# Side-chain swaps in an antibody Fv modelled against PurS

The starting design was an antibody Fv set against the strands, adjoining loops and one helix of bacterial PurS, a subunit of phosphoribosylformylglycinamidine synthase. All structures and binding effects described here were predicted by computation, without experimental measurement.

Target sequence: MKVKVFVKLKEGVLDPQGQTILGSIGRMGYDFATEVRVGKFFEIEVKDKSCEKELEKISADLLSNPIIEEYSIEFVD

Starting design: VH: QVQLVQSGAEVKKPGASVKVSCKASGYTFTSTDMHWVRQAPGQGLEWIGKIDPHFDITHFNQKFEDRATLTVDRSTSTVYMELSSLRSEDTAVYYCAKSDFWGKTYWGQGTTVTVSS VL: DIQMTQSPSSLSASVGDRVTITCRTSGNIGNNLAWYQQKPGKAPKLLIYNAATLADAVPSRFSGSGSGTDYTLTISSLQPEDFATYYCQHRGYRSSTFGGGTKVEIK

Here is the predicted structure of the unmutated complex.
């Protein structure tokens, strides 16, 4: 069973990498993009869903910086 | 399937406190912030504050910082908003609200708080 | 905290009209701006976030534009279901502020 843990910056947090990418899209001559936010995700192989509480703790304490980031856990069948 | 279910209507006298609950379901409770917003009769929306339910990190509208308290009970996935030293102008509908990770928003049904002598 | 000045406070329009609502901020908010629609007795519904990103299931007649301190919500062809009050919101990390609202009425 596969789990995906997505991590991104909270609303209102400055994203310098996203701002740089947005600027580069504009310098390529494109105007369709209005915002770029950079995130990460982790693919984790697990035995079953019994680990849900442990995954919540890992996501909050290890995989993200809880001051400036938020996360989402998705179990993939 | 995300749901935000709030506690029932309250009638209070000036000087009292009110505590409104917001029970969350259908998502990982600690993964995103919870916001509180109010709306007085015939008035606009007013942001009260927010809480990160994993570490209890709070931010408030400066107007409410001295009177508002946000807490969580992680065992019941419930956020509480308490407003003290109530005045008649605090009469409003109080909402809990959140955005999920993918940008979709969810609002509680609202809790009417009436402050009258 | 950022101050939000929304205008007009109300407007009357006919079905099919182009409607423009503006929101001016007291400082640069970096496109951290949302637009909501609210009908009487209901919670607000998100229309636009990040100044110009259309929320899920929102009709394409709604659009957002602007940057820095000046933002605009446009309804390209007003429909009967669009008669509501509209709010802008600054979505900051440490704080948030709503605009005063714009009531859109028929006629």
């Amino acid at each position: 069973m596969k789990v995906k843990v997505f991590v991104k910056l909270k609303e209102g947090v400055l994203d310098p990498q996203g701002q740089t990418i947005l600027g580069s899209i504009g310098r390529m001559g494109y105007d369709f993009a209005t915002e770029v936010r950079v995130g990460k995700f982790f693919e984790i192989e697990v035995k079953d869903k019994s680990c849900e509480k442990e995954l919540e703790k890992i996501s909050a304490d290890l995989l993200s910086n809880p001051i400036i980031e938020e996360y989402s856990i998705e179990f993939v069948d | 399937q995300v749901q935000l279910v709030q506690s029932g209507a309250e009638v209070k006298k000036p000087g009292a406190s009110v505590k409104v609950s917001c029970k969350a379901s259908g998502y990982t409770f600690t993964s995103t912030d919870m916001h509180w917003v109010r709306q007085a009769p015939g008035q606009g929306l007013e942001w009260i504050g927010k809480i990160d339910p994993h570490f209890d990190i709070t931010h408030f509208n400066q107007k409410f910082e001295d009177r508002a308290t946000l807490t969580v009970d992680r065992s019941t996935s419930t956020v509480y908003m308490e407003l003290s030293s109530l005045r008649s102008e605090d009469t409003a509908v109080y909402y809990c609200a959140k955005s999920d990770f993918w940008g979709k928003t969810y609002w509680g049904q609202g809790t009417t708080v009436t402050v009258s002598s | 905290d950022i101050q939000m000045t929304q205008s007009p406070s109300s407007l009357s329009a006919s079905v099919g009209d182009r409607v423009t609502i503006t929101c001016r901020t007291s400082g640069n908010i970096g496109n951290n701006l949302a637009w909501y629609q609210q009908k009487p007795g209901k919670a607000p519904k998100l229309l636009i976030y990040n100044a110009a990103t259309l929320a899920d299931a929102v009709p394409s007649r709604f659009s957002g534009s602007g940057s820095g301190t000046d933002y605009t919500l446009t309804i390209s062809s007003l429909q009967p279901e669009d008669f509501a009050t509209y709010y802008c919101q600054h979505r900051g990390y440490r704080s948030s502020t709503f605009g005063g609202g714009t009531k859109v009425e028929i006629k």

Numbering runs sequentially along each chain. Residues marked HC (heavy chain) or LC (light chain) are the antibody's, and unmarked residues are the target's.

CDR-H1 lay along Glu70 and Tyr71, CDR-H2 reached Ala60, Asp61 and Pro66, and CDR-H3 covered the strands around Phe6 and Lys8. HC Asp33 and HC Asp52 formed salt bridges with Lys10. CDR-L3 met the loop from Glu11 to Val13, where LC Arg91 paired with Glu11, while CDR-L2 rested on Thr34 and Glu35. Each variant was made from and compared with the baseline, the best design up to that point.

## LC tyrosine 93 to glycine

LC Tyr93 packed on Gly12 and Val13 and hydrogen-bonded to the Ile67 backbone. With glycine there, the variant scored far below the baseline. No reliable pose emerged, suggesting that the tyrosine helped anchor the Fv.

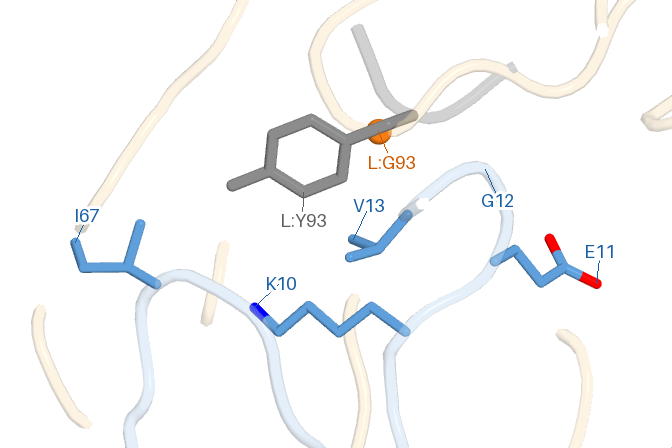
LC tyrosine 93 to glycine beside Gly12, Val13 and Ile67, with the old side chain gray, the new residue orange and target residues blue. The close-ups each come from a single predicted structure, whose polar contacts are dashed; the text counts only contacts that most of the models share.

## HC phenylalanine 55 to methionine and LC glycine 92 to leucine

HC Phe55 lay against Pro66, and LC Gly92 grazed Glu11 and Gly12. Together, the swaps left predicted binding about unchanged. Both new residues kept those contacts, methionine plausibly serving as another nonpolar partner for proline, although LC Tyr93 stopped packing on Gly12.

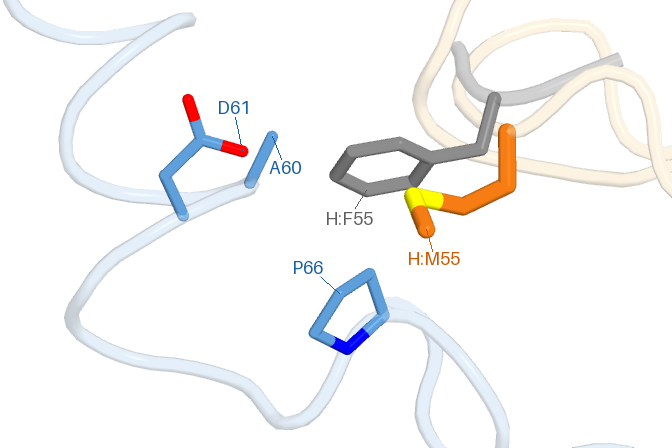
HC phenylalanine 55 to methionine near Ala60, Asp61 and Pro66.

## HC serine 31 to histidine

HC Ser31 rested on Tyr71. The histidine variant scored level with the baseline and kept that packing. New contacts with Ile67 and Thr34 may have offset the loss of others with Glu56, Ala60 and Tyr71.

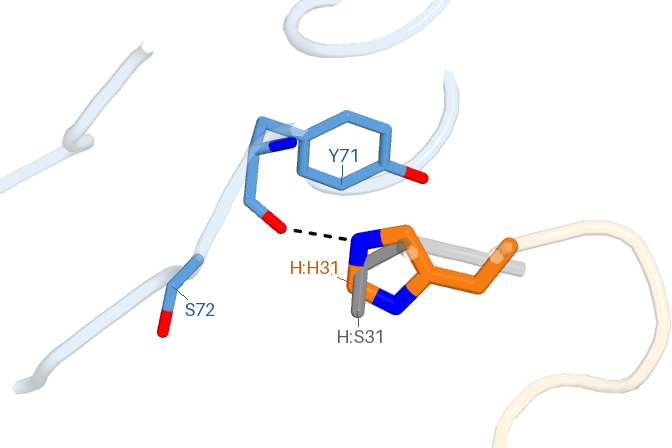
HC serine 31 to histidine beside Tyr71 and Ser72.

## LC alanine 52 to aspartate

LC Ala52 packed against Thr34. Aspartate was expected neither to help nor to hurt. It hydrogen-bonded to Thr34 while LC Asn50 left Glu35, apparently an even exchange.

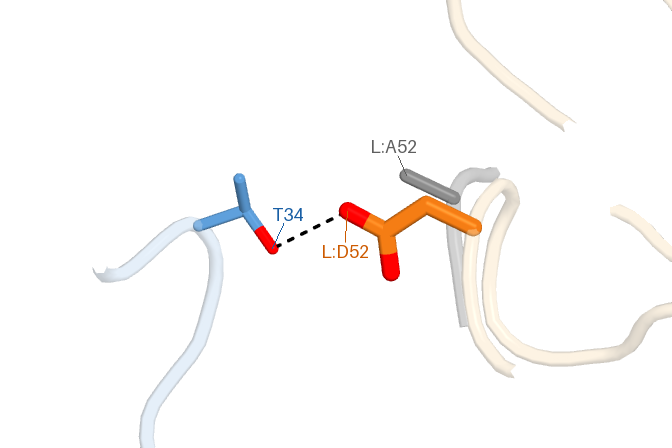
LC alanine 52 to aspartate beside Thr34.

## HC glycine 103 to asparagine

HC Gly103, in CDR-H3, had no lasting contact with the target. Asparagine was predicted to improve binding and entered the baseline. It only brushed Lys8, but HC Asp33 gained packing on Lys10 and HC His54 on Pro66, while LC Asn50 lost Glu35. The benefit may have been indirect, since replacing glycine can steady a loop.

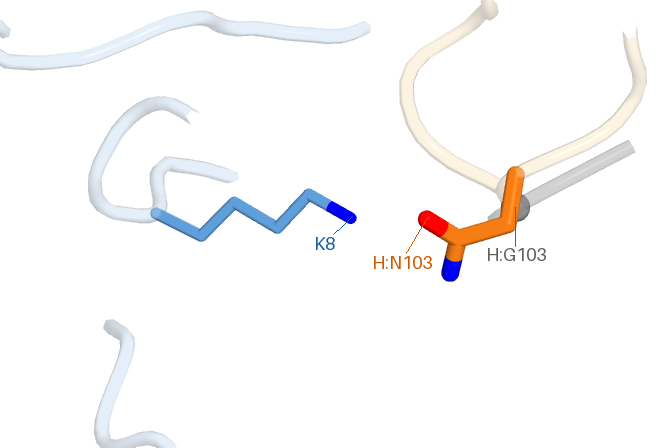
HC glycine 103 to asparagine near Lys8.

## HC aspartate 33 to glutamate and HC asparagine 103 to glutamate

HC Asp33 packed and paired with Lys10, and HC Asn103 skimmed Lys8. The double swap underperformed in silico. HC Glu33 preserved the Lys10 contacts, and HC Glu103 formed a salt bridge with Lys8 but approached Glu11. Repulsion there was a possible cause, though this variant could not separate the swaps.

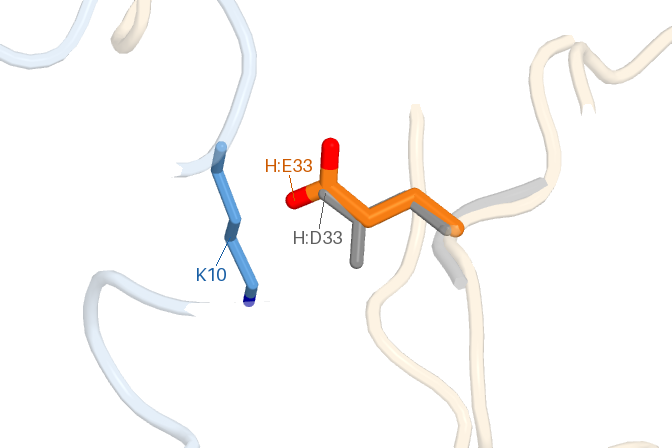
HC aspartate 33 to glutamate beside Lys10.

## HC aspartate 52 to tyrosine

HC Asp52 formed a salt bridge with Lys10. Tyrosine made little difference to predicted affinity and was not retained. Its ring packed on Lys10 and Pro66 as neighbouring contacts rearranged, so nonpolar contact seemed able to substitute for this charge pair.

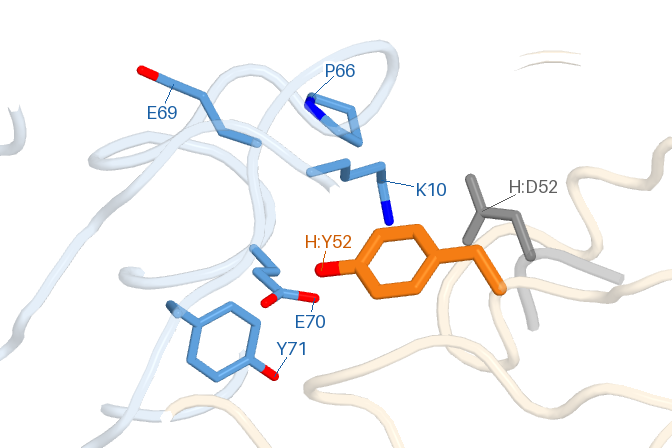
HC aspartate 52 to tyrosine near Lys10, Pro66 and Tyr71.

## HC asparagine 103 to glutamate

The light contact of HC Asn103 with Lys8 was now altered on its own. Glutamate was expected to reduce affinity. It again bridged to Lys8 while sitting near Glu11, and the neighbouring like charge probably cost more than the bridge returned.

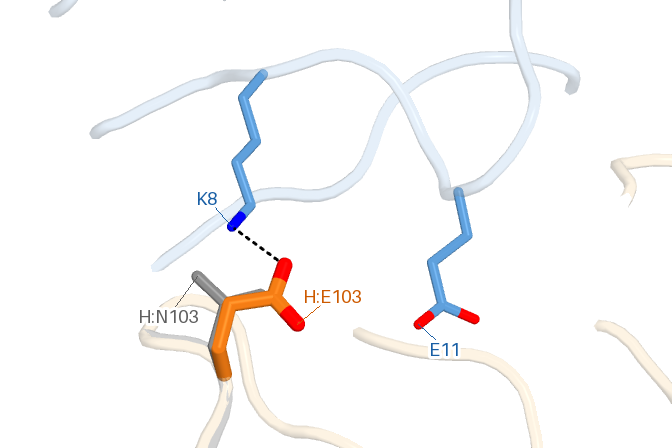
HC asparagine 103 to glutamate near Lys8 and Glu11.

## HC phenylalanine 101 to tyrosine

HC Phe101 packed across Phe6, Val7, Lys8, Glu70, Tyr71 and Ser72, with a backbone hydrogen bond to Lys8. Adding a hydroxyl was predicted to impair binding severely. Tyrosine kept the backbone bond but lost its packing on Glu70 and Tyr71, perhaps because the longer, more polar side chain fitted poorly between the strands.

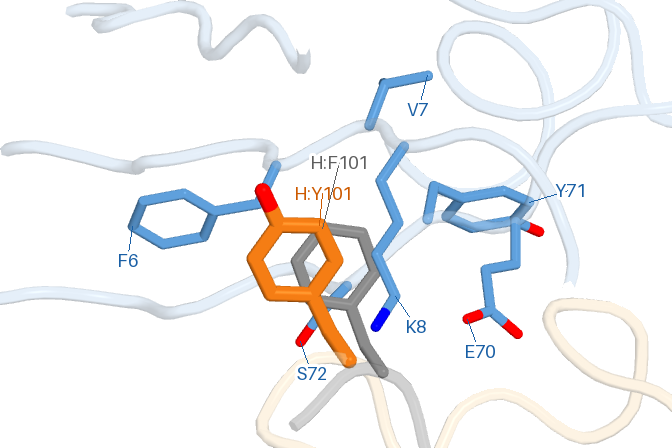
HC phenylalanine 101 to tyrosine among Phe6, Lys8, Glu70 and Tyr71.

## LC glycine 92 to proline

LC Gly92 made only glancing contact with Glu11 and Gly12. Proline scored below the baseline. The contacts did not explain this, as they persisted and LC Asn50 gained a hydrogen bond to Glu35. Because leucine had been tolerated in a paired swap, backbone restriction seemed likelier than bulk as the cause.

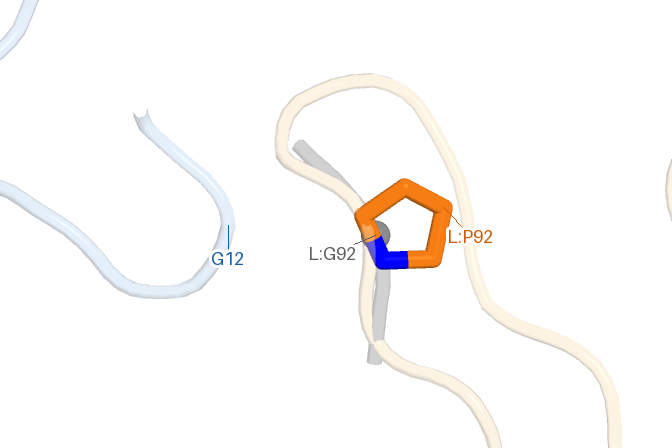
LC glycine 92 to proline beside Gly12.

## LC asparagine 32 to serine and LC tyrosine 93 to arginine

LC Asn32 grazed Gly12, while LC Tyr93 covered Gly12 and Val13 and bonded to the Ile67 backbone. This combination was expected to hurt binding badly. Serine still grazed Gly12, and arginine kept the packing but lacked the hydrogen bond. That loss was a plausible cause, although the serine could have contributed.

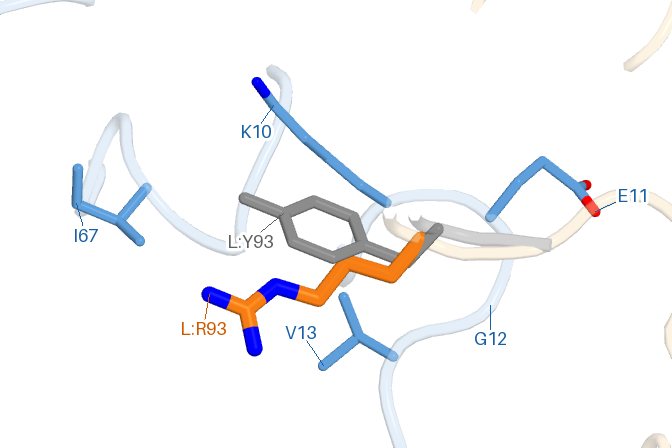
LC tyrosine 93 to arginine near Gly12, Val13 and Ile67.

## HC threonine 32 to leucine

HC Thr32 sat against Glu70. The leucine variant underperformed the baseline in silico. Leucine found no steady partner, and other HC residues lost packing on Tyr71, Lys10 and Pro66, suggesting that the larger side chain unsettled CDR-H1.

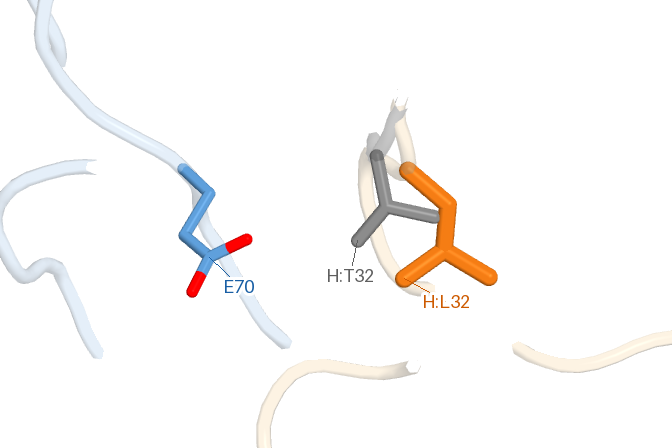
HC threonine 32 to leucine beside Glu70.

## HC phenylalanine 55 to asparagine and HC isoleucine 57 to leucine

HC Phe55 packed on Pro66 and Ile67, and HC Ile57 just reached Ile67. The pair scored above the baseline and was carried forward. Both new residues made only faint contact, and packing by HC Asp33 and HC His54 diminished. The contacts therefore did not explain the gain, and neither swap could be credited alone.

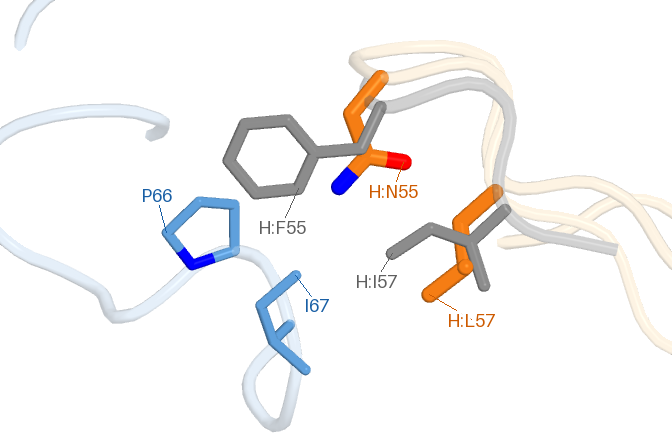
HC phenylalanine 55 to asparagine and HC isoleucine 57 to leucine near Pro66 and Ile67.

## LC alanine 52 to threonine and LC glycine 92 to aspartate

LC Ala52 rested on Thr34, and LC Gly92 skimmed Glu11 and Gly12. These swaps were predicted to impair binding. Threonine lost Thr34, while aspartate still only skimmed its neighbours. LC Tyr93 traded its Ile67 hydrogen bond for a backbone bond with Glu11, HC Asp52 lost its salt bridge, and HC Lys50 neared the like-charged Lys10. The whole Fv may have shifted, through either swap.

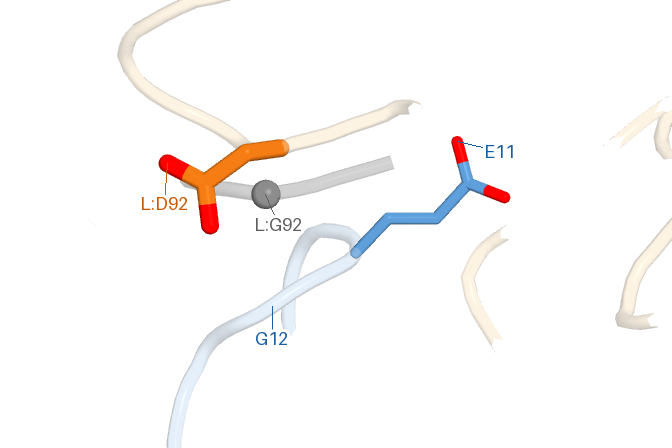
LC glycine 92 to aspartate beside Glu11 and Gly12.

## HC aspartate 52 to tyrosine and HC phenylalanine 101 to leucine

HC Asp52 paired with Lys10, and HC Phe101 spanned the strands carrying Lys8 and Tyr71. The variant outperformed the baseline in silico and replaced it. Tyrosine packed on Lys10 and Pro66, while leucine held Phe6, Lys8, Glu70 and Tyr71 and kept the backbone bond. HC Ser31 gained a backbone hydrogen bond with Tyr71, and HC Asp33 one with Glu70 despite their like charges.

The smaller leucine may have let CDR-H1 settle closer. However, it was never tested alone, and the tyrosine's neutral result came from an earlier baseline, so the credit belonged to the pair.

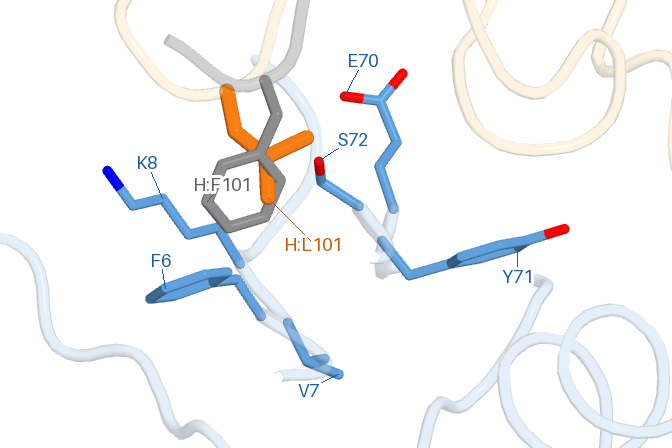
HC phenylalanine 101 to leucine among Phe6, Lys8, Glu70 and Tyr71.

## HC serine 31 to histidine and LC tyrosine 93 to leucine

HC Ser31 packed on and hydrogen-bonded to Tyr71, while LC Tyr93 touched Lys10, Gly12 and Val13 and bonded to Ile67. Replacing both was expected to reduce affinity. Histidine kept the backbone-to-backbone bond with Tyr71 and reached Glu56 and Ser72, but leucine lost Gly12 and the Ile67 bond. Since histidine had earlier been neutral, leucine was the likelier cause.

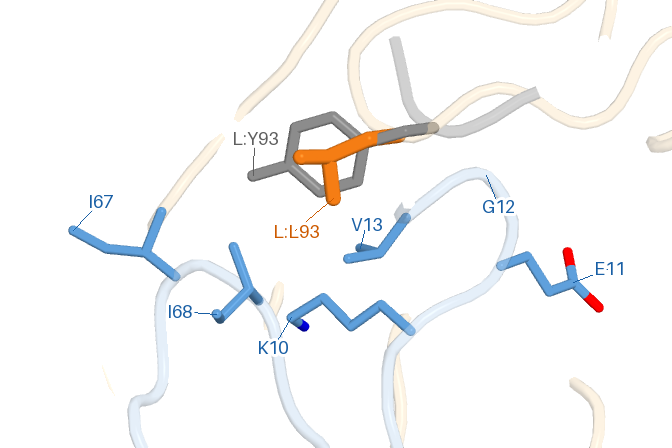
LC tyrosine 93 to leucine near Lys10, Gly12, Val13 and Ile67.

## HC leucine 101 to tyrosine

HC Leu101 packed on Phe6, Lys8, Glu70 and Tyr71. Tyrosine scored below the baseline. It reached Val7 and Ser72 but again lacked packing on Glu70 and Tyr71, and HC Asp33 lost its backbone bond to Glu70. This supported the inference that tyrosine fitted poorly against that strand.

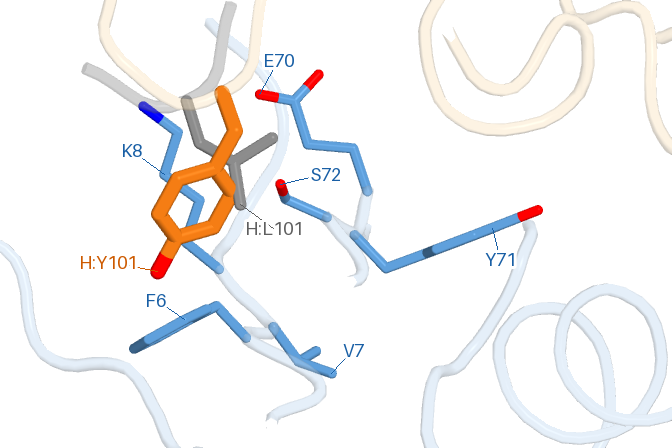
HC leucine 101 to tyrosine among Phe6, Lys8, Ser72 and Tyr71.

## The final design

The best design carried HC Tyr52, HC Asn55, HC Leu57, HC Leu101 and HC Asn103, with the LC unchanged. It scored far above the starting design, and its interface was predicted with confidence.

Final design: VH: QVQLVQSGAEVKKPGASVKVSCKASGYTFTSTDMHWVRQAPGQGLEWIGKIYPHNDLTHFNQKFEDRATLTVDRSTSTVYMELSSLRSEDTAVYYCAKSDLWNKTYWGQGTTVTVSS VL: DIQMTQSPSSLSASVGDRVTITCRTSGNIGNNLAWYQQKPGKAPKLLIYNAATLADAVPSRFSGSGSGTDYTLTISSLQPEDFATYYCQHRGYRSSTFGGGTKVEIK

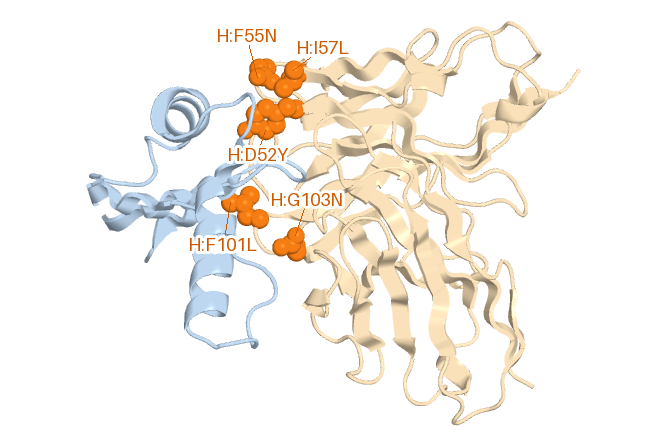
The final complex, with the target pale blue, the binder pale orange and side chains that differ from the start as orange spheres.

## What the predictions favored against PurS

The modelled interface rested chiefly on HC 101, LC 93 and CDR-H1. At HC 101, the predictions favored a nonpolar side chain that reached Glu70 and Tyr71 as well as Phe6 and Lys8: phenylalanine, or leucine in the company of HC Tyr52. At LC 93 they favored tyrosine, which both covered Gly12 and Val13 and hydrogen-bonded to the Ile67 backbone. In CDR-H1, the compact HC Thr32 suited Glu70.

Near Lys8, neutral asparagine was preferred at HC 103. Lys10 accepted either aspartate or tyrosine at HC 52, with HC Asp33 supplying a salt bridge, and HC 55 needed no aromatic ring when paired with HC Leu57. The contacts of LC Arg91 with Glu11 and HC His54 with Asp61 remained in the final design but were never tested by a swap.

The predictions argued against tyrosine at HC 101, replacement of LC Tyr93, leucine at HC 32, proline at LC 92, and glutamate at HC 103, where a salt bridge to Lys8 came with a close approach to Glu11.